Sequence changes in an antibody Fv modelled against a DUF5678 domain-containing protein

An arginine projects from a helix of the target, a DUF5678 domain-containing protein, at a site that also takes in nearby strands and loops. The binder is an antibody Fv. All structures and outcomes here are computed, with the effect of each change inferred from a predicted complex and never measured.

Target sequence: MDAVPAVNKERLVAQGEALYQQRLKSQLDPTYHGQIVAIEVESGDYFIGKSVTEAARKAREKYPEKVFYFVKIGFPAVHVRR

Starting design: VH: QVQLQQSRAELARPGASVKMSCKASGYASDILIIQWVKQRPGQALEWIGYIDITNGNTKNNQKFKDKATLTADKSSSTAYMQLSSLTSDDSAVYYCARGGAGLNYWGQGTTLTVSS VL: DIVLTQSPAILSVTPGDSVSLSCRASQSVDISLHWYQQRSHESPRLLITYASVLRSGIPSRFSGNGSGTDFTLNINSVETEDFGMYFCQQEYNNQYTFGGGTKLEIK

The predicted pose of the binder on its target:
Amino acid sequence: MDAVPAVNKERLVAQGEALYQQRLKSQLDPTYHGQIVAIEVESGDYFIGKSVTEAARKAREKYPEKVFYFVKIGFPAVHVRR
Amino acid sequence: QVQLQQSRAELARPGASVKMSCKASGYASDILIIQWVKQRPGQALEWIGYIDITNGNTKNNQKFKDKATLTADKSSSTAYMQLSSLTSDDSAVYYCARGGAGLNYWGQGTTLTVSS
Amino acid sequence: DIVLTQSPAILSVTPGDSVSLSCRASQSVDISLHWYQQRSHESPRLLITYASVLRSGIPSRFSGNGSGTDFTLNINSVETEDFGMYFCQQEYNNQYTFGGGTKLEIK
Repeated sequence: MDAVPAVNKERLVAQGEALYQQRLKSQLDPTYHGQIVAIEVESGDYFIGKSVTEAARKAREKYPEKVFYFVKIGFPAVHVRR
Repeated sequence: QVQLQQSRAELARPGASVKMSCKASGYASDILIIQWVKQRPGQALEWIGYIDITNGNTKNNQKFKDKATLTADKSSSTAYMQLSSLTSDDSAVYYCARGGAGLNYWGQGTTLTVSS
Repeated sequence: DIVLTQSPAILSVTPGDSVSLSCRASQSVDISLHWYQQRSHESPRLLITYASVLRSGIPSRFSGNGSGTDFTLNINSVETEDFGMYFCQQEYNNQYTFGGGTKLEIK
């Protein structure tokens, strides 16, 4: 199991949740309701897929060394992962 | 890496309309949302609204609802803003911007001068 | 609507001074407050996100703190390149509000 880079997970979660609740939710819901968004919080880029695996694959293609905040659009956050 | 290229400066008469553009490149996201911001000389920034280039969905600041019309061309990744019924108060620099964590990427601005 | 009040409006300093710029929100914006620098004839430049997160490429002499309604941008040992306008911006409630700005100018 690879070591996670020195990332403050509490800060990542707070930033990702703020970005989602204050901006992305209204922009993406209901159009993308039930889909997964992977958020790279530093750039603000995000990637949408029908599953966490699909969204994560898109996100890793562009940001292979970043961790992401995941939300199911219209639902509480799923989890943080690389 | 993200680049926002705005159209050239505009000179217009009162009562006219102008349409300016913002072409996006170098972005990674499947969905591209472009913000529009106004700044009169020496003044603070004012948020105008945004457009999702992917699907055409918009939101305007209520102050600009009848002033600014936001459109987009998905195939060229270009956002447009049309300003109507121009007055001298519309003389400003207009920026397009993008980002999720704040507005991290800004165009160079389009200067509009409205004069008699 | 959320109003952001920046103070002071003008801050005159000598290079090497350390300064603090204030941004006060009319109601809580939690941590959804960002700081920008704008030099003359340039586009705004993002310095700080989420009240305290320094953007990549921004000098470490810049820092931010606060949450809720009271926010501060600090510049430790001002350099000549730092003169210009500073704006705070909130994006709580899916609206984007900018403060009136603080002009940092040479004494």

Numbering runs sequentially along each chain and follows no antibody scheme. Binder residues are marked heavy or light, and their partners belong to the target. Each step is compared with the reference, the best design up to that point.

Step 1. In simulations of the complex, the light Asn94Asp variant is predicted to bind more favorably than the starting design, and it becomes the reference. This CDR-L3 position keeps its backbone hydrogen bond with target Gln22 but loses one to Ser26. Light Ile31 gains packing on Ala18, while heavy Gly99 loses a backbone bond to Arg23. These exchanges do not clearly explain the gain, though a negative charge may suit the surroundings of Arg23.

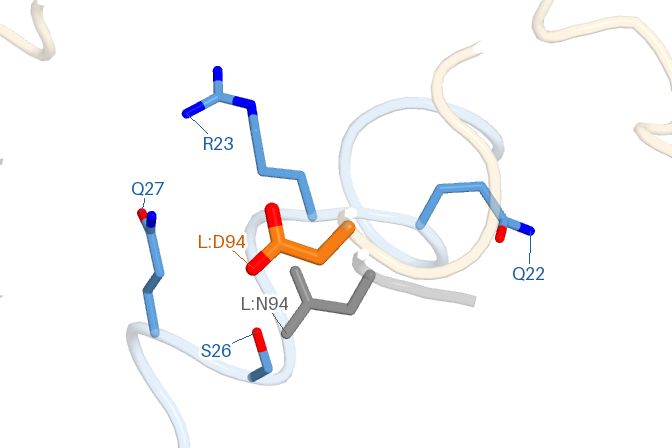
Light Asn94Asp beside target Gln22, Arg23, Ser26 and Gln27, with the old side chain in gray, the new in orange and target residues in blue. These views use one predicted model apiece and draw its polar contacts as dashes; some don't hold up in repeat predictions, and the text doesn't count them.

Step 2. For heavy Gly100Gln, the prediction is that binding is sharply down, and the change is dropped. The CDR-H3 glycine lightly contacts target Leu19, Arg23, Ser43 and Gly44, whereas the variant cannot be placed with confidence. The loop may need glycine's small size or backbone freedom here.

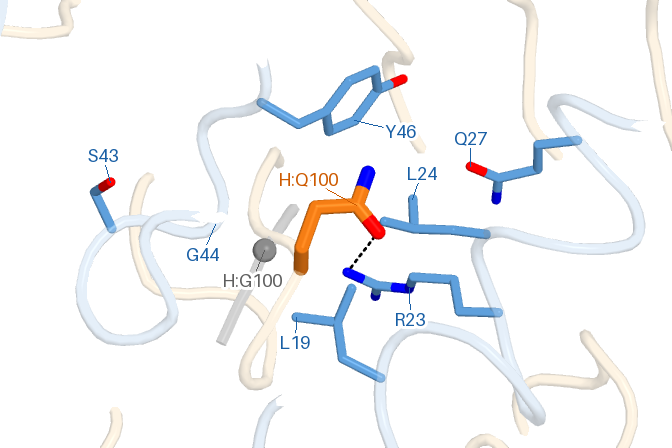
Heavy Gly100Gln with target Leu19, Arg23, Ser43 and Gly44.

Step 3. Two changes are made, heavy Gly100Pro and light Ser32Pro. The computed outcome is a steep decline in binding, so the reference stands. Light Ser32 grazes target Ala18 and Gln22 in the reference, but the variant has no reliable pose. Proline restricts the backbone and removes its hydrogen-bond donor, which could disturb either loop.

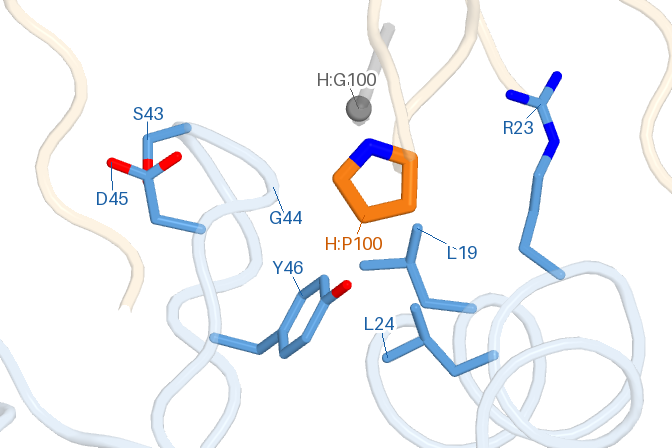
Heavy Gly100Pro with target Leu19, Arg23, Ser43 and Gly44.

Step 4. Given heavy Asp30Ser, heavy Ala101Leu and light Tyr50Val, the model expects greatly diminished binding, and none is kept. No dependable complex emerges. The changes remove a charge near target Lys58, add bulk beside Val41 to Gly44, and take away a ring that packs on Gln15 and Ala18. Any of these could be responsible.

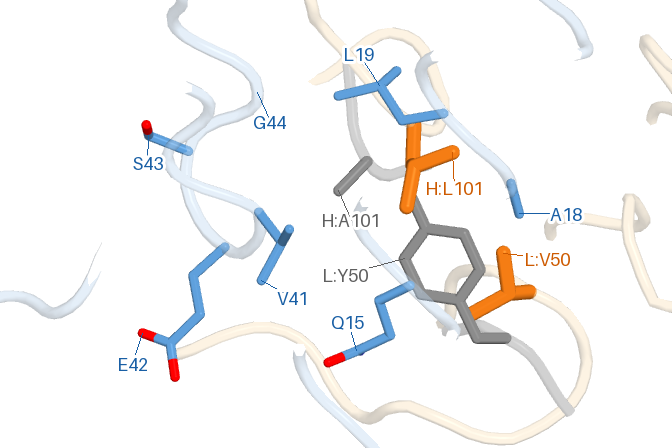
Heavy Ala101Leu and light Tyr50Val with target Gln15, Ala18 and Val41 to Gly44.

Step 5. The variant with light Val53Ile and light Tyr92Arg is predicted to bind less favorably and is set aside. Isoleucine packs on target Arg11 and Gln15, where valine only brushes Gln15, and arginine packs on Gln22 as tyrosine does. Heavy Gly99 and light Tyr96 gain bonds to Arg23, but light Ile31 leaves Ala18 and light Asn93 loses its backbone bond to Gln22. A positive charge near Arg23 may be unwelcome, although the two changes are not separated.

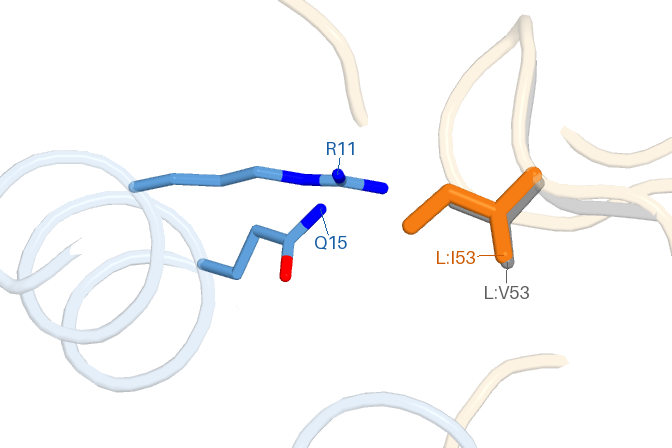
Light Val53Ile with target Arg11 and Gln15, the old binder laid onto the new pose.

Step 6. With heavy Ala101Asp, predicted binding is far down, and the reference is unchanged. Alanine sits lightly against target Val41 to Gly44, while aspartate yields no trustworthy pose. Repulsion from Glu42 is possible, but limited room would also fit the leucine result in step 4.

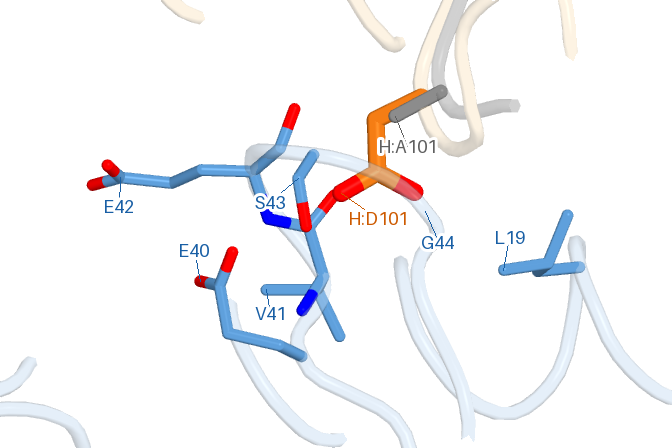
Heavy Ala101Asp near target Glu40 to Gly44, the variant laid onto the earlier design's pose.

Step 7. The change is heavy Tyr50Met. The modelled outcome is a large decline in binding, and tyrosine stays. This CDR-H2 residue makes only marginal contact with target Gln27, yet without it the complex is uncertain. So small a contact hardly explains the loss, and the ring may also support neighboring binder loops.

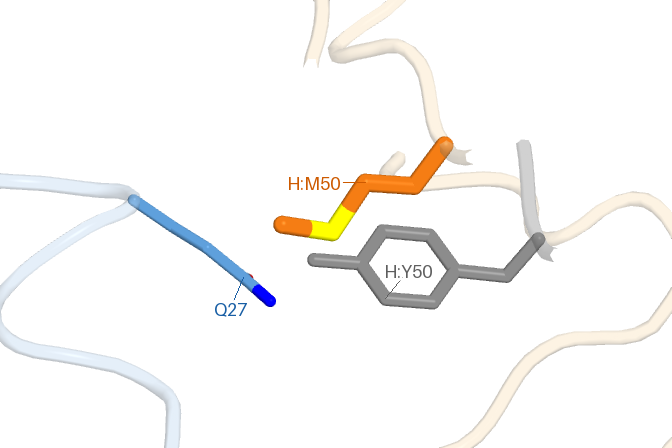
Heavy Tyr50Met with target Gln27.

Step 8. Given heavy Gly99Ser and light Val53Ser, binding is expected to improve, and both enter the reference. Heavy Ser99 hydrogen-bonds to target Arg23, where glycine has no steady contact. Light Ser53 turns a faint contact with Gln15 into a hydrogen bond. In CDR-H1, heavy Ser29 gains a bond to Asp45, and heavy Asp30 a backbone bond with Tyr46. Small hydroxyl side chains plausibly suit these polar partners, but neither serine can be credited alone.

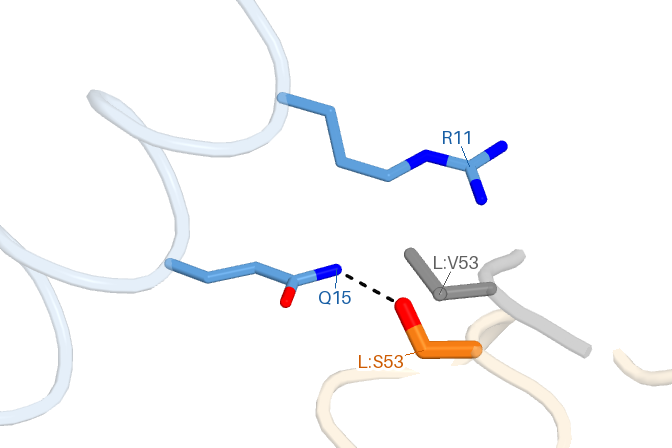
Light Val53Ser with target Arg11 and Gln15.

Step 9. The variant with heavy Ile33Val, heavy Arg98Asn and light Asp30Gly is predicted to bind more favorably, and all three are carried forward. Valine loosens the packing on target Gln27, asparagine gives up the salt bridge with Asp45, and light position 30 has no steady contact either way. Heavy Ser29 also loses its bond to Asp45. In return, heavy Ser99 gains a backbone bond to Arg23 and light Ser53 a bond to Arg11. The smaller residues may let the loops settle better, enough to offset the lost salt bridge.

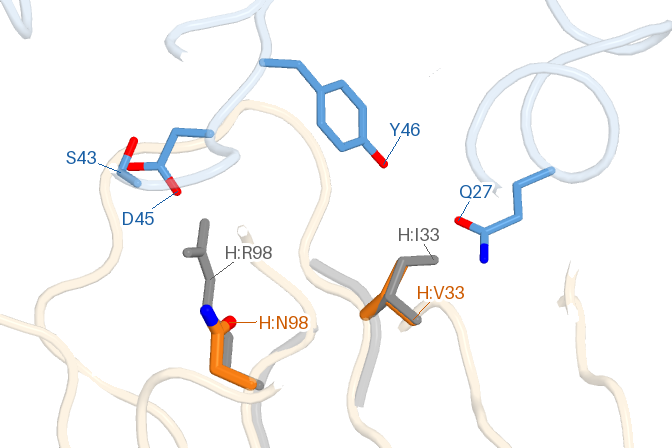
Heavy Ile33Val and heavy Arg98Asn with target Gln27, Ser43, Asp45 and Tyr46.

Step 10. For heavy Asp52Ala, the computed call is that binding is up, making this the reference. Neither residue at this CDR-H2 position touches the target steadily. Heavy Ser99 loses a hydrogen bond to target Arg23, and light Tyr96 stops packing on it. The contacts leave the improvement unexplained.

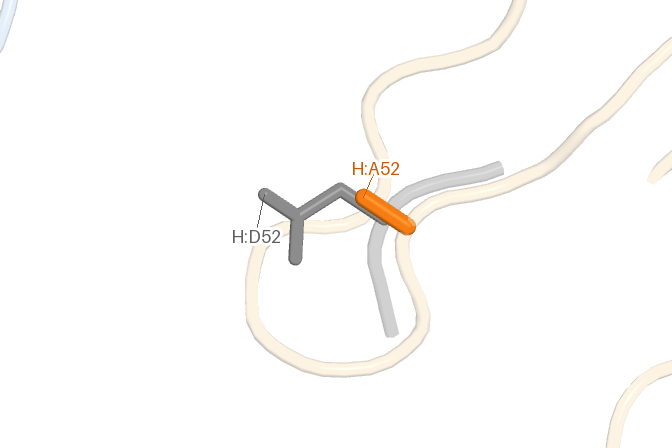
Heavy Asp52Ala, with no target residue close enough to be drawn.

Step 11. The changes are heavy Ala28Pro, heavy Val33Leu and light Asp94Asn. The predicted outcome is a severe decline in binding, and they are discarded. Proline packs on target Asp45 and Lys62 in place of alanine's Lys62 and Tyr63, while leucine adds packing on Arg23 and Gln27. Asparagine, which reverses step 1, lacks the bond that aspartate now makes to Gln27. Heavy Asp30 leaves Phe47 and light Ile31 leaves Ala18, suggesting a shifted fit that the new contacts do not repay.

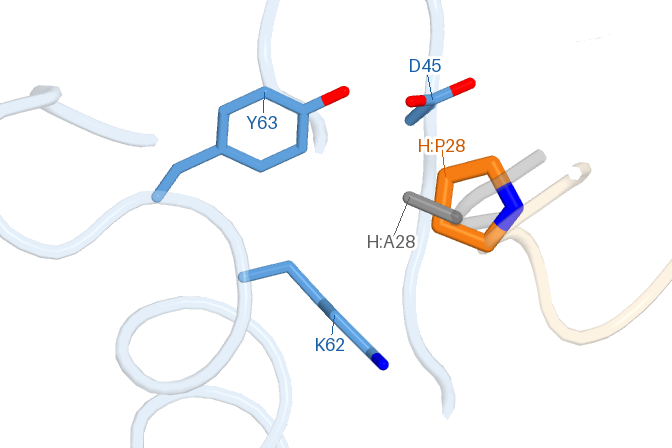
Heavy Ala28Pro with target Asp45, Lys62 and Tyr63.

Step 12. Given heavy Ala28Gly and light Tyr92Gly, the model expects much diminished binding, so the reference holds. Packing on target Lys62 and Tyr63 at the first position, and on Gln22 at the second, dwindles to passing contact. Light Asp94 also loses its backbone bond with Gln22. Despite new contacts to Arg23 and Arg11, the glycines probably leave gaps and loosen their loops.

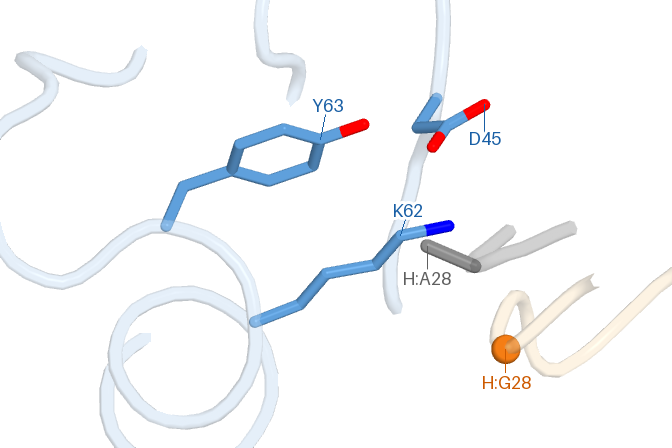
Heavy Ala28Gly with target Asp45, Lys62 and Tyr63.

Step 13. With heavy Gly100Arg, light Asn93His and light Tyr96Ser, the variant is predicted to bind far less favorably and is not retained. Arginine packs on target Gly44 and forms a salt bridge with Asp45, but loses the backbone bond that glycine now makes to Arg23. Histidine adds a bond to Gln22, serine loses faint contacts with Arg23 and Gln27, and heavy Asp30 loses its backbone bond with Tyr46. The result fits a need for glycine at heavy 100 without isolating it.

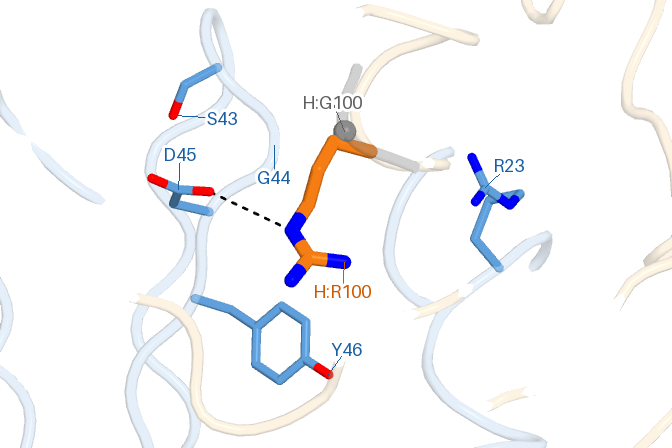
Heavy Gly100Arg with target Arg23 and Ser43 to Tyr46.

Step 14. For heavy Gly100Glu with light Ser53Phe, predicted binding is steeply down, and both are dropped. The reference bonds to target Arg23 and Gln15 from these positions, but the variant finds no convincing pose. Phenylalanine lacks serine's hydroxyl and may contribute. Still, neutral, positive and negative replacements of heavy Gly100 all accompany large losses, pointing more to shape than to charge.

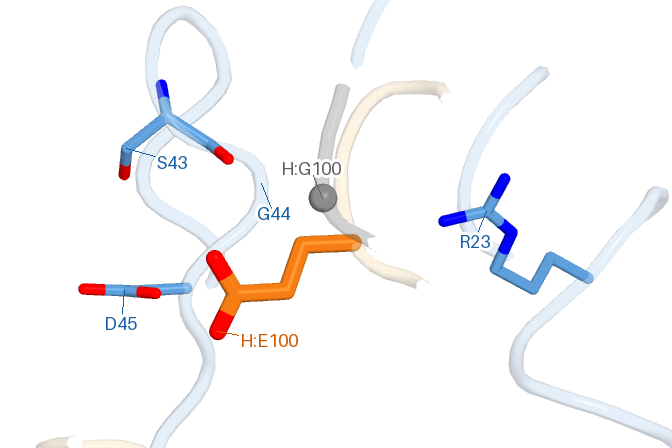
Heavy Gly100Glu with target Arg23 and Ser43 to Asp45.

Step 15. The change is light Glu91Thr. The computed outcome is a large decline in binding, and glutamate stays. Its salt bridge with target Arg23 gives way to weak contact with Gln22 and Arg23. Across the interface, heavy Ala28 leaves Tyr63 and heavy Asp30 loses its backbone bond with Tyr46. The charge pair probably helps position the whole Fv.

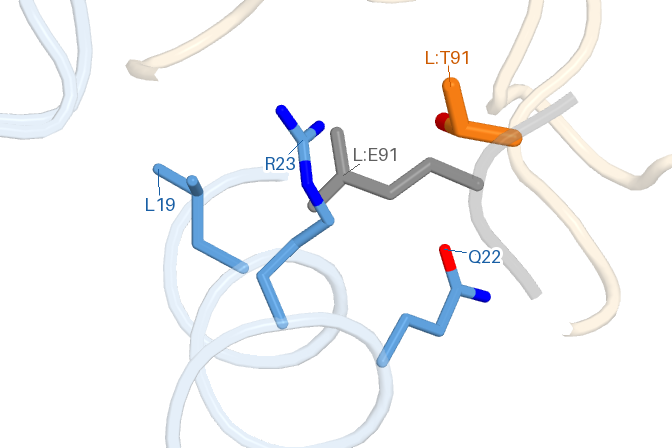
Light Glu91Thr with target Leu19, Gln22 and Arg23.

The best design overall comes from step 10, with a confidently modelled interface and predicted binding far better than the start. It carries heavy Ile33Val, Asp52Ala, Arg98Asn and Gly99Ser, and light Asp30Gly, Val53Ser and Asn94Asp.

Final design: VH: QVQLQQSRAELARPGASVKMSCKASGYASDILVIQWVKQRPGQALEWIGYIAITNGNTKNNQKFKDKATLTADKSSSTAYMQLSSLTSDDSAVYYCANSGAGLNYWGQGTTLTVSS VL: DIVLTQSPAILSVTPGDSVSLSCRASQSVGISLHWYQQRSHESPRLLITYASSLRSGIPSRFSGNGSGTDFTLNINSVETEDFGMYFCQQEYNDQYTFGGGTKLEIK

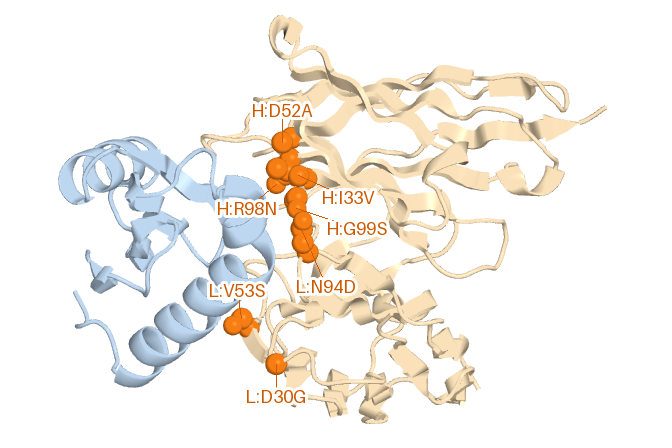
The whole final complex, with the target pale blue, the binder pale orange and side chains that differ from the start as orange spheres.

The predictions favor a binder that holds target Arg23 with an acidic side chain at light 91 and backbone bonds from heavy Ser99 and Gly100. Single changes support light Glu91, heavy Gly100, a small heavy Ala101 against Ser43, aromatic heavy Tyr50 by Gln27, and light Asp94 beside Gln22, Ser26 and Gln27. They also favor alanine over aspartate at heavy 52.

Other preferences rest on grouped changes or contacts alone. On the target helix, these are a small hydrogen-bonding residue at light 53 for Gln15, with packing from light Ile31, Tyr50 and Tyr92. In CDR-H1, heavy Ala28 packs on Lys62 and Tyr63, heavy Asp30 pairs with Lys58 and the Tyr46 backbone, and hydrophobic heavy Ile31 meets Tyr32, Tyr46 and Ile48.

The predictions disfavor replacing heavy Gly100 or Tyr50, enlarging heavy Ala101, and removing the charge at light 91. Variants that put proline into a contacting loop, or cut packing side chains back to glycine, also fare poorly. A salt bridge to target Asp45 appears dispensable, whereas the one to Arg23 is worth keeping.